# Mutating a nanobody against a carrier domain-containing protein

Our target is a carrier domain-containing protein from Bacillota, or possibly one domain of it.

Target sequence: MKELMEILEDLLPGIPLEGRTDLVESGDLDSMTILNLISDISDEFDVEIPVSEVVPENFQSPEAIMALIEKLQ

Starting nanobody, numbered sequentially like the target: QVQLVESGGGLVQAGDSLRLSCAASGRTDSIIIWGWFRQAPGKERERVASINFFLRTTDYADSVKGRFTISRDNAKRTLYLQMNTLKPEDTAVYYCAALVLDIATYWGQGTQVTVSS

The predicted pose of the binder on its target:
């Protein structure tokens, strides 16, 4: 979780992340940011995120993103 | 590792229609955004239409709204651009482009569309 939050803070500077469940719906995580996030997650956690998991529901909150990572580990 | 090949371009009269095709091969399941761009001589390349498979949205340049329709046939791995009511200002080389998960953008070679008055 700490490593994920550092990645998110780097990609979304100045955006509050705590308690968020609408990161994609709000527009804070746009499509280009999602692709950069996937690249950084893949490098940091040594996982490959399949295209079938690249859906808005998996990226609305830091907790949802971490759950996806843990499922793929 | 996506290859894109455009087809369907040609010389037409103003008011005519054309349908462009973009056949994709390779790891086409990794495409997140798939679209059409065009470049007229002496102009910057501009986005014409795109499908965002993550947000499940389509987007069109203002200059083509209501005249052009983008669509995809997943089984044939092909992207289409239906161009209706063509105008001389639509004259350009049309490119198919795909943005994939690994943040690489793949481009086709382009197909010429020429609309005479």
């Amino acid at each position: 979780m700490k490593e994920l939050m550092e990645i998110l803070e780097d990609l979304l500077p100045g955006i509050p992340l705590e308690g968020r469940t609408d990161l994609v719906e709000s527009g804070d995580l746009d499509s280009m940011t999602i692709l950069n996030l996937i690249s950084d997650i893949s490098d940091e956690f040594d996982v490959e995120i399949p295209v079938s998991e690249v859906v808005p529901e998996n990226f609305q909150s830091p907790e949802a993103i971490m759950a996806l990572i843990e499922k793929l580990q | 590792q996506v290859q894109l090949v455009e087809s369907g371009g040609g010389l037409v009269q103003a008011g005519d229609s054309l349908r462009l095709s973009c056949a994709a091969s390779g790891r086409t399941d990794s495409i997140i955004i798939w679209g059409w761009f065009r470049q007229a001589p002496g102009k910057e390349r501009e986005r014409v239409a795109s499908i965002n498979f993550f947000l499940r949205t389509t987007d069109y340049a203002d200059s083509v709204k209501g005249r052009f329709t983008i669509s995809r046939d997943n089984a044939k791995r092909t992207l289409y651009l239906q161009m209706n009511t063509l105008k001389p200002e639509d004259t350009a080389v049309y490119y198919c482009a795909a943005l994939v998960l690994d943040i690489a953008t793949y481009w086709g070679q382009g197909t010429q569309v020429t609309v005479s008055s």

Every structure and binding outcome here is a computed prediction, not a measurement.

## p.Ser30Thr/p.Asn52Asp

We begin with binder Ser30 in CDR1 and Asn52 in CDR2. The starting nanobody cannot be placed reliably on the target, so neither has contacts to describe. We change them to threonine and aspartate, and the predicted hold on the target is far tighter.

Asp52 hydrogen-bonds to target Ser31, while Thr30 grazes target Val51. A carboxylate is a good partner for a serine hydroxyl, which may explain the gain, but we cannot separate the mutations. Both go into our baseline, the best design so far.

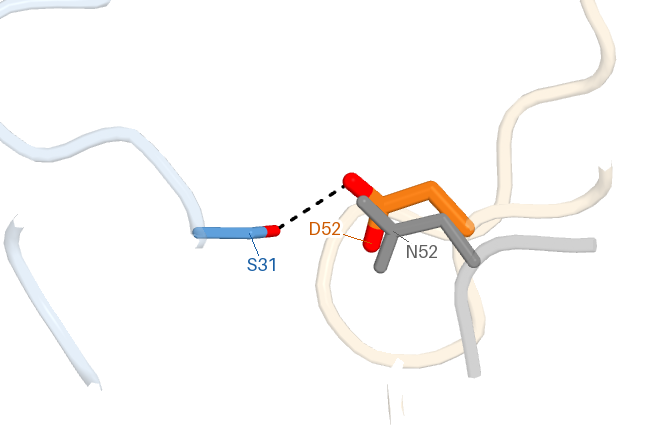
Here is p.Asn52Asp beside target Ser31, with the old side chain gray, the new one orange and the target blue. Only one of the repeated predictions is pictured each time, with dashes for its possible hydrogen bonds; only those that persist from model to model count as bonds in the text.

## p.Thr30Met/p.Phe54Trp

Binder Thr30 skims target Val51, while Phe54, in CDR2, nestles among target Val24, Ser31, Ile34, Val54, Val55, Pro56 and Phe59. With methionine and tryptophan in place, the target is predicted to be engaged less well than by the baseline.

Met30 still only skims target Val51. Trp54 keeps the old partners, adds target Asp30 and hydrogen-bonds to the backbone of target Leu29. Elsewhere, binder Ile32, Ile33 and Leu55 gain contacts, but Ile103 loses target Asn36. Perhaps the larger ring shifts the fit; extra contacts need not help.

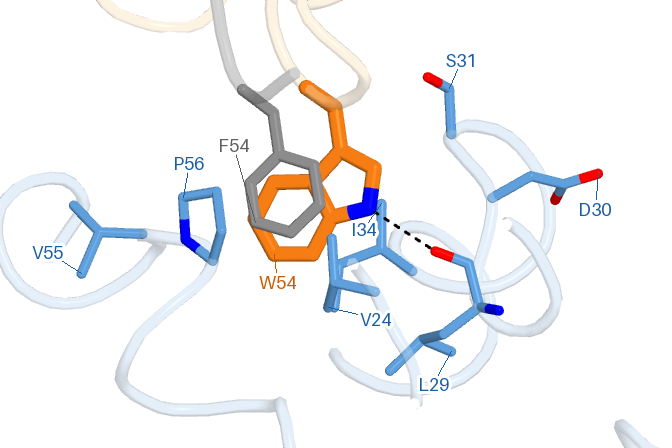
We see p.Phe54Trp among target Val24, Leu29, Asp30 and Ile34.

## p.Asp52Thr/p.Ile103Ser

Binder Asp52 bonds to target Ser31, and Ile103, in CDR3, rests against target Leu35 and Asn36. Per the model, switching them to threonine and serine probably impairs recognition severely.

This mutant has no reliable placement. Giving up both a carboxylate and a hydrophobic side chain may undermine two loops at once.

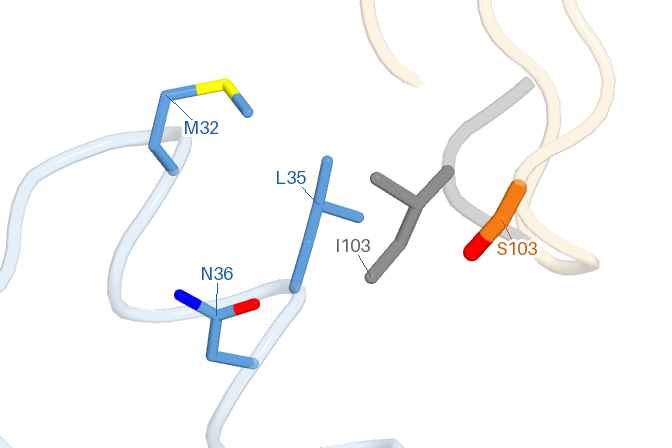
This is p.Ile103Ser with target Met32, Leu35 and Asn36.

## p.Ile32Lys/p.Phe54Ile

Binder Ile32, in CDR1, brushes target Ser31 and Leu35, and Phe54 occupies its largely hydrophobic patch. With lysine at 32 and isoleucine at 54, predicted binding weakens sharply.

Lys32 reaches target Val54. Ile54 touches target Ser31, Ile34, Leu35 and Val54, but misses Val24, Val55, Pro56 and Phe59. An underfilled patch and a charge against nonpolar surface are both plausible costs.

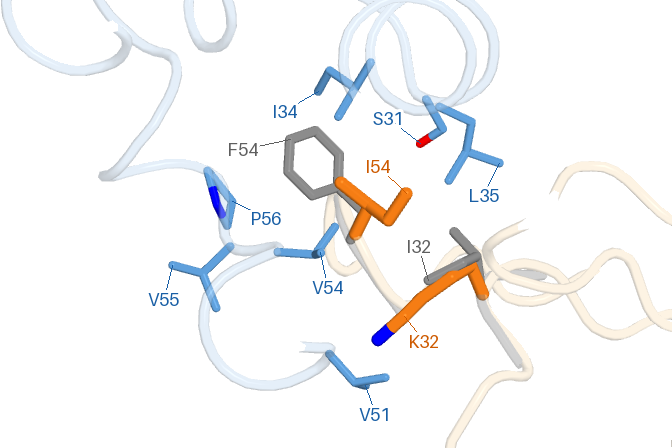
Here p.Ile32Lys/p.Phe54Ile appears with target Ser31, Ile34, Leu35 and Val54.

## p.Asp29Gly/p.Leu101Val

Binder Asp29, in CDR1, just reaches target Val51, and Leu101, in CDR3, lies against target Ile38 and Val51. We substitute glycine and valine. The modelled hold on the target? Much looser.

Gly29 stays at the fringe, and Val101 keeps target Val51 but loses Ile38. Valine may be too short to span them, and glycine may also make CDR1 floppier.

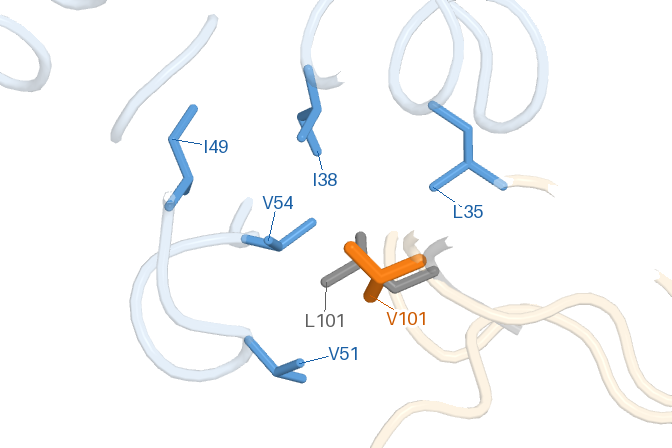
We see p.Leu101Val near target Leu35, Ile38 and Val51.

## p.Val100Ile/p.Leu101Ile

In CDR3, binder Val100 lightly touches target Leu35, and Leu101 spans target Ile38 and Val51. With isoleucine at both positions, the target is expected to be engaged better than by the baseline.

Both keep the same partners, so their own contacts do not explain the gain. Binder Ile32, however, now settles against target Leu35, suggesting that the branched side chains subtly adjust how the loops sit. This mutant becomes the baseline.

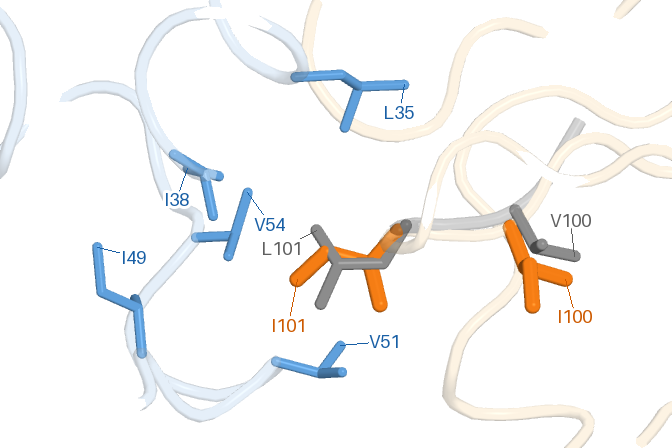
This is p.Val100Ile/p.Leu101Ile with target Leu35, Ile38 and Val51.

## p.Phe54Asn

Binder Phe54 covers the patch that includes target Val24, Ile34 and Phe59. According to the model, asparagine here probably does great harm to recognition.

The complex no longer has a dependable arrangement. Because this mutation comes alone, we can attribute the loss to position 54: a small polar amide presumably cannot replace a ring among hydrophobic neighbours.

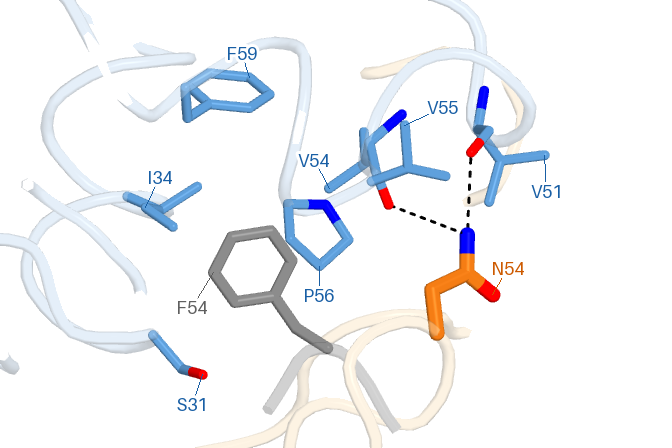
Here is p.Phe54Asn among target Ile34, Val54, Pro56 and Phe59.

## p.Leu99Phe

Binder Leu99, in CDR3, leans on target Leu35. With phenylalanine there, computed binding weakens greatly.

The ring meets target Met32 instead, and binder Ile33 picks up target Ser31. Leucine probably fits against this target helix in a way the bulkier, flat ring cannot.

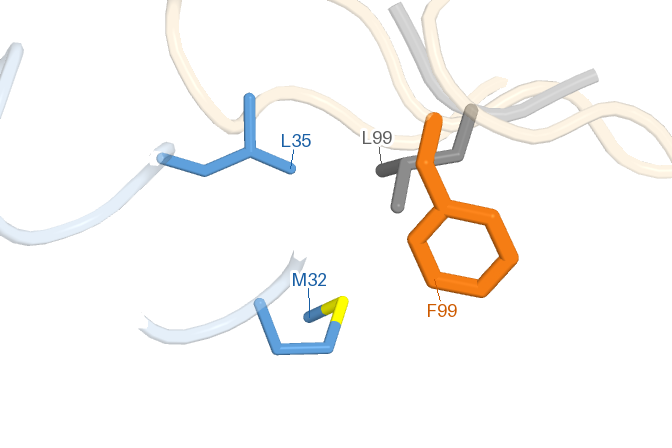
We see p.Leu99Phe beside target Met32 and Leu35.

## p.Ile32Lys/p.Ile103Phe

Binder Ile32 and Ile103 both contact target Leu35, and Ile103 also meets target Asn36. We change them to lysine and phenylalanine, and the predicted grip is far looser.

There is no trustworthy complex to inspect. Either a charge beside target Leu35 or a rigid ring against its helix could be responsible.

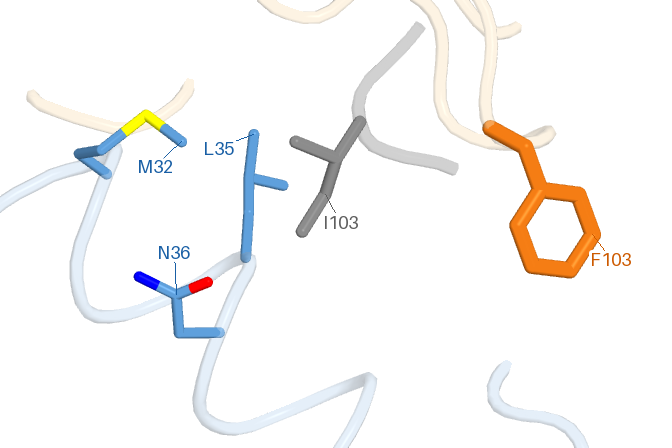
Here p.Ile103Phe is laid onto the earlier design's pose, near target Met32, Leu35 and Asn36.

## p.Ile32Phe/p.Phe54Ile

Now binder Ile32, on target Leu35, and Phe54, in the hydrophobic patch, trade side chains. With that exchange in place, modelled engagement is far worse than the baseline's.

Phe32 reaches target Leu35, Val51 and Val54, but Ile54 touches only target Ser31, Leu35 and Val54, and binder Thr30 loses target Val51. A ring at 32 apparently does not make up for removing the one at 54.

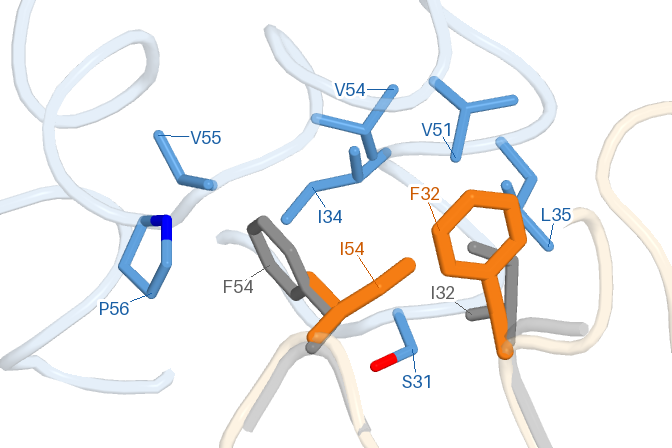
This is p.Ile32Phe/p.Phe54Ile with target Ser31, Leu35, Val51 and Val54.

## p.Asp29Asn/p.Ile101Leu

Binder Asp29 grazes target Val51, and Ile101 contacts target Ile38 and Val51. Per the model, asparagine at 29 with a return to leucine at 101 probably impairs recognition.

Asn29 keeps its marginal contact, while Leu101 holds target Ile38 but loses Val51. Isoleucine may bridge them better in this loop, although the lost charge at 29 could also matter.

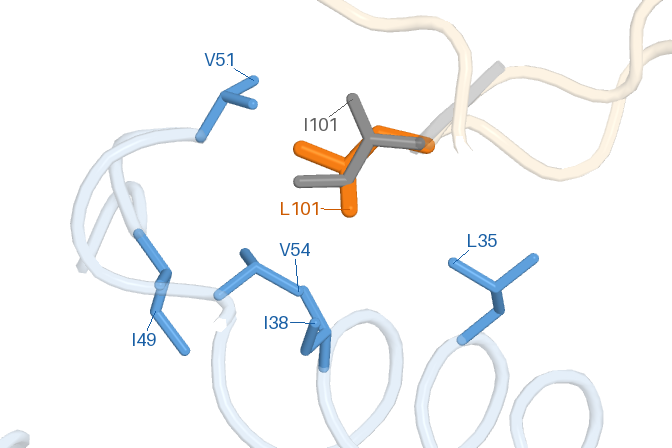
We see p.Ile101Leu near target Ile38, Ile49 and Val51.

## p.Ile103Arg

Binder Ile103 lies against target Leu35 and Asn36. With arginine in its place, predicted binding improves.

Arg103 preserves that packing and adds hydrogen bonds to target Asn36 and Ser39. Its aliphatic stem likely does isoleucine's job, while its guanidinium tip reaches polar groups along the helix. We carry this mutation into the baseline.

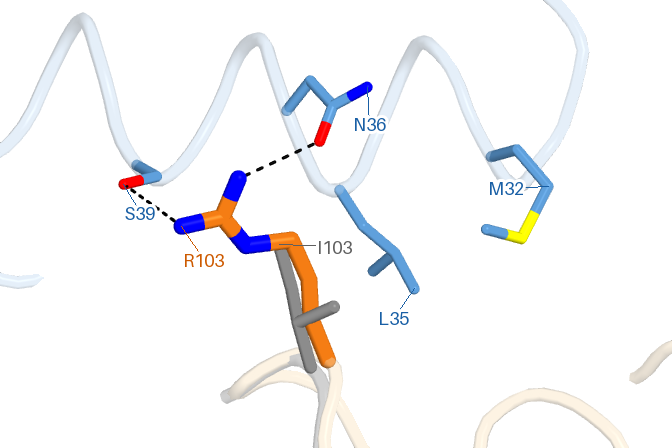
Here is p.Ile103Arg with target Leu35, Asn36 and Ser39.

## p.Leu55Phe/p.Arg103Glu

Binder Leu55, in CDR2, brushes target Val24, Leu29 and Ser31, and Arg103 bonds to target Asn36 and Ser39. We substitute phenylalanine and glutamate. The computed hold? Far looser.

Phe55 presses against target Val24, Asp30, Ser31 and Ile34, while binder Phe54 loses target Ser31. Glu103 retains the packing and bonds to the backbone of target Asn36, but no longer to Ser39. Crowding in CDR2 and the loss of arginine's donor groups may both contribute.

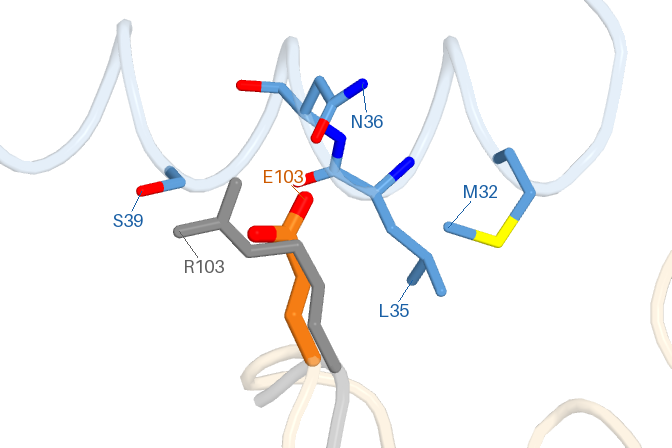
This is p.Arg103Glu beside target Leu35, Asn36 and Ser39.

## p.Ile32Leu

Binder Ile32 rests on target Leu35. With its isomer leucine in place, the target is predicted to be engaged far less well than by the baseline.

Leu32 still touches target Leu35, so the contacts leave this unexplained. Isoleucine's branch near the backbone may help shape CDR1.

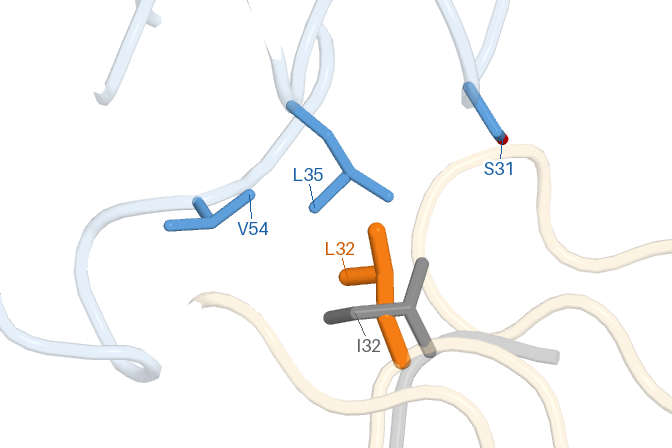
We see p.Ile32Leu near target Ser31, Leu35 and Val54.

## p.Ile32Met/p.Leu99Pro

In this baseline, binder Ile32 meets target Leu35, and Leu99 meets target Met32 and Leu35. The model suggests that methionine at 32 and proline at 99 probably damage recognition badly.

Met32 spreads across target Ser31, Ile34, Leu35 and Val54, but Pro99 hardly reaches Leu35. Among other shifts, binder Arg103 loses target Leu35 and Phe54 loses target Ser31. Proline may distort CDR3, though replacing Ile32 could be costly in itself.

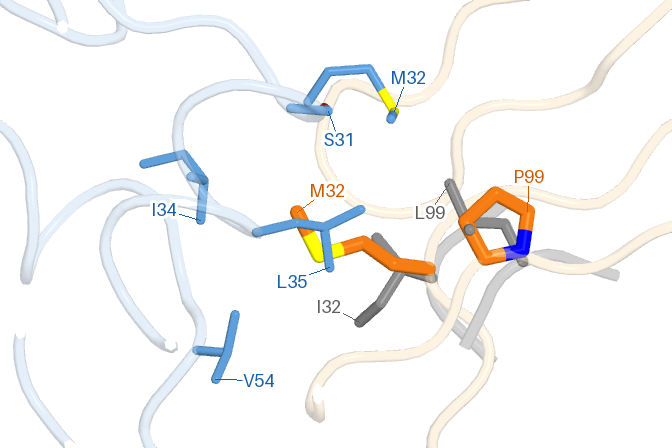
Here p.Ile32Met/p.Leu99Pro appears with target Ser31, Met32, Ile34 and Leu35.

## p.Phe54Val/p.Ile101Tyr

Binder Phe54 fills its broad patch, and Ile101 bridges target Ile38 and Val51. With valine and tyrosine respectively, modelled binding falls steeply.

Tyr101 adds target Leu35 and Val54, plus a hydrogen bond to the backbone of target Ile49. But the binder's new valine touches only target Val54, and Arg103 loses its packing against target Asn36. The vacated patch likely outweighs anything tyrosine offers.

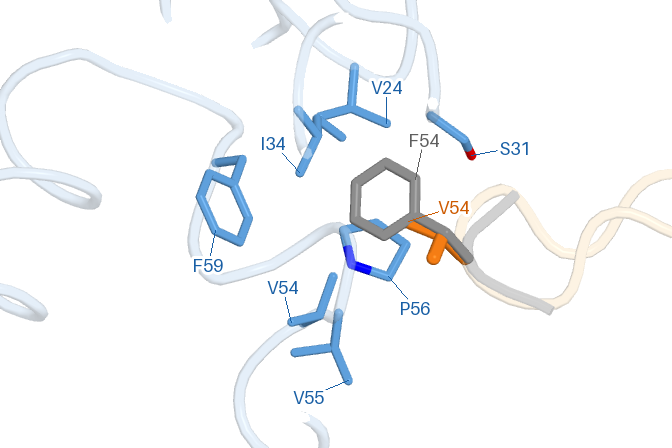
This is p.Phe54Val among target Val24, Ile34, Val54 and Phe59.

## p.Arg103Ser

Binder Arg103 lies along target Leu35 and Asn36, bonding to Asn36 and Ser39. We change it to serine, and the predicted hold is looser.

Ser103 only skims target Leu35 and Asn36, and the hydrogen bonds are gone. Being polar seems insufficient without the length to reach the helix.

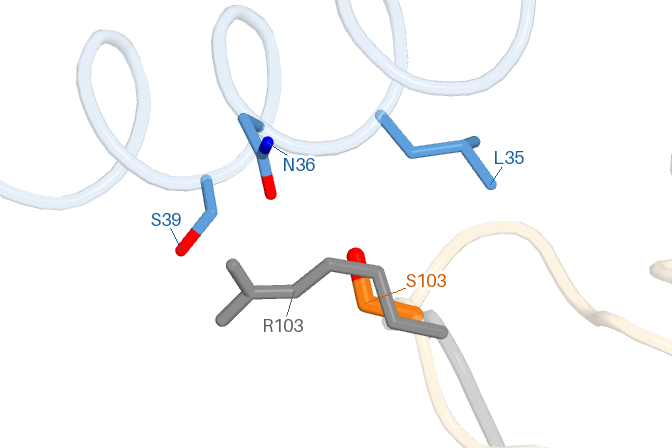
We see p.Arg103Ser with target Leu35, Asn36 and Ser39.

## The final design: p.Ser30Thr/p.Asn52Asp/p.Val100Ile/p.Leu101Ile/p.Ile103Arg

Our best design is the baseline reached with p.Ile103Arg. It is predicted to bind far better than the start, and its interface is modelled with confidence.

Final sequence: QVQLVESGGGLVQAGDSLRLSCAASGRTDTIIIWGWFRQAPGKERERVASIDFFLRTTDYADSVKGRFTISRDNAKRTLYLQMNTLKPEDTAVYYCAALIIDRATYWGQGTQVTVSS

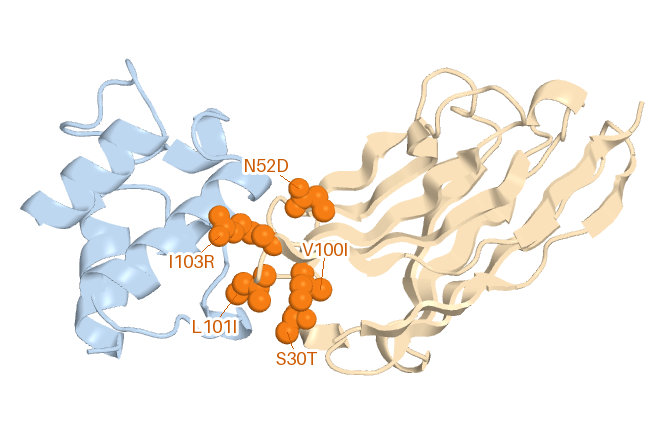
The whole final complex shows the target in pale blue, the binder in pale orange and the mutated side chains as orange spheres.

So what does this target want? The predictions favor phenylalanine at binder position 54, covering the hydrophobic patch around target Val24, Ile34, Val54 and Phe59. They favor aliphatic side chains nearby: Ile32 and Leu99 on target Leu35, and Ile101, introduced together with Ile100, across target Ile38 and Val51. Binder Thr30 also rests on target Val51.

Around that packing, they favor well-placed polar groups: Asp52 for target Ser31, and the long Arg103 for target Asn36 and Ser39. Binder Arg56, never mutated here, lies against target Pro56 and forms a salt bridge with target Glu57.

The clearest things to avoid, by these predictions, come from single mutations: asparagine at 54, phenylalanine at 99, serine at 103 and even leucine at 32. Paired mutations also caution against resizing 54, shortening 101, or putting lysine at 32, proline at 99 or glutamate at 103. Throughout, the predictions appear to reward a side chain's fit more than how much of the target it touches.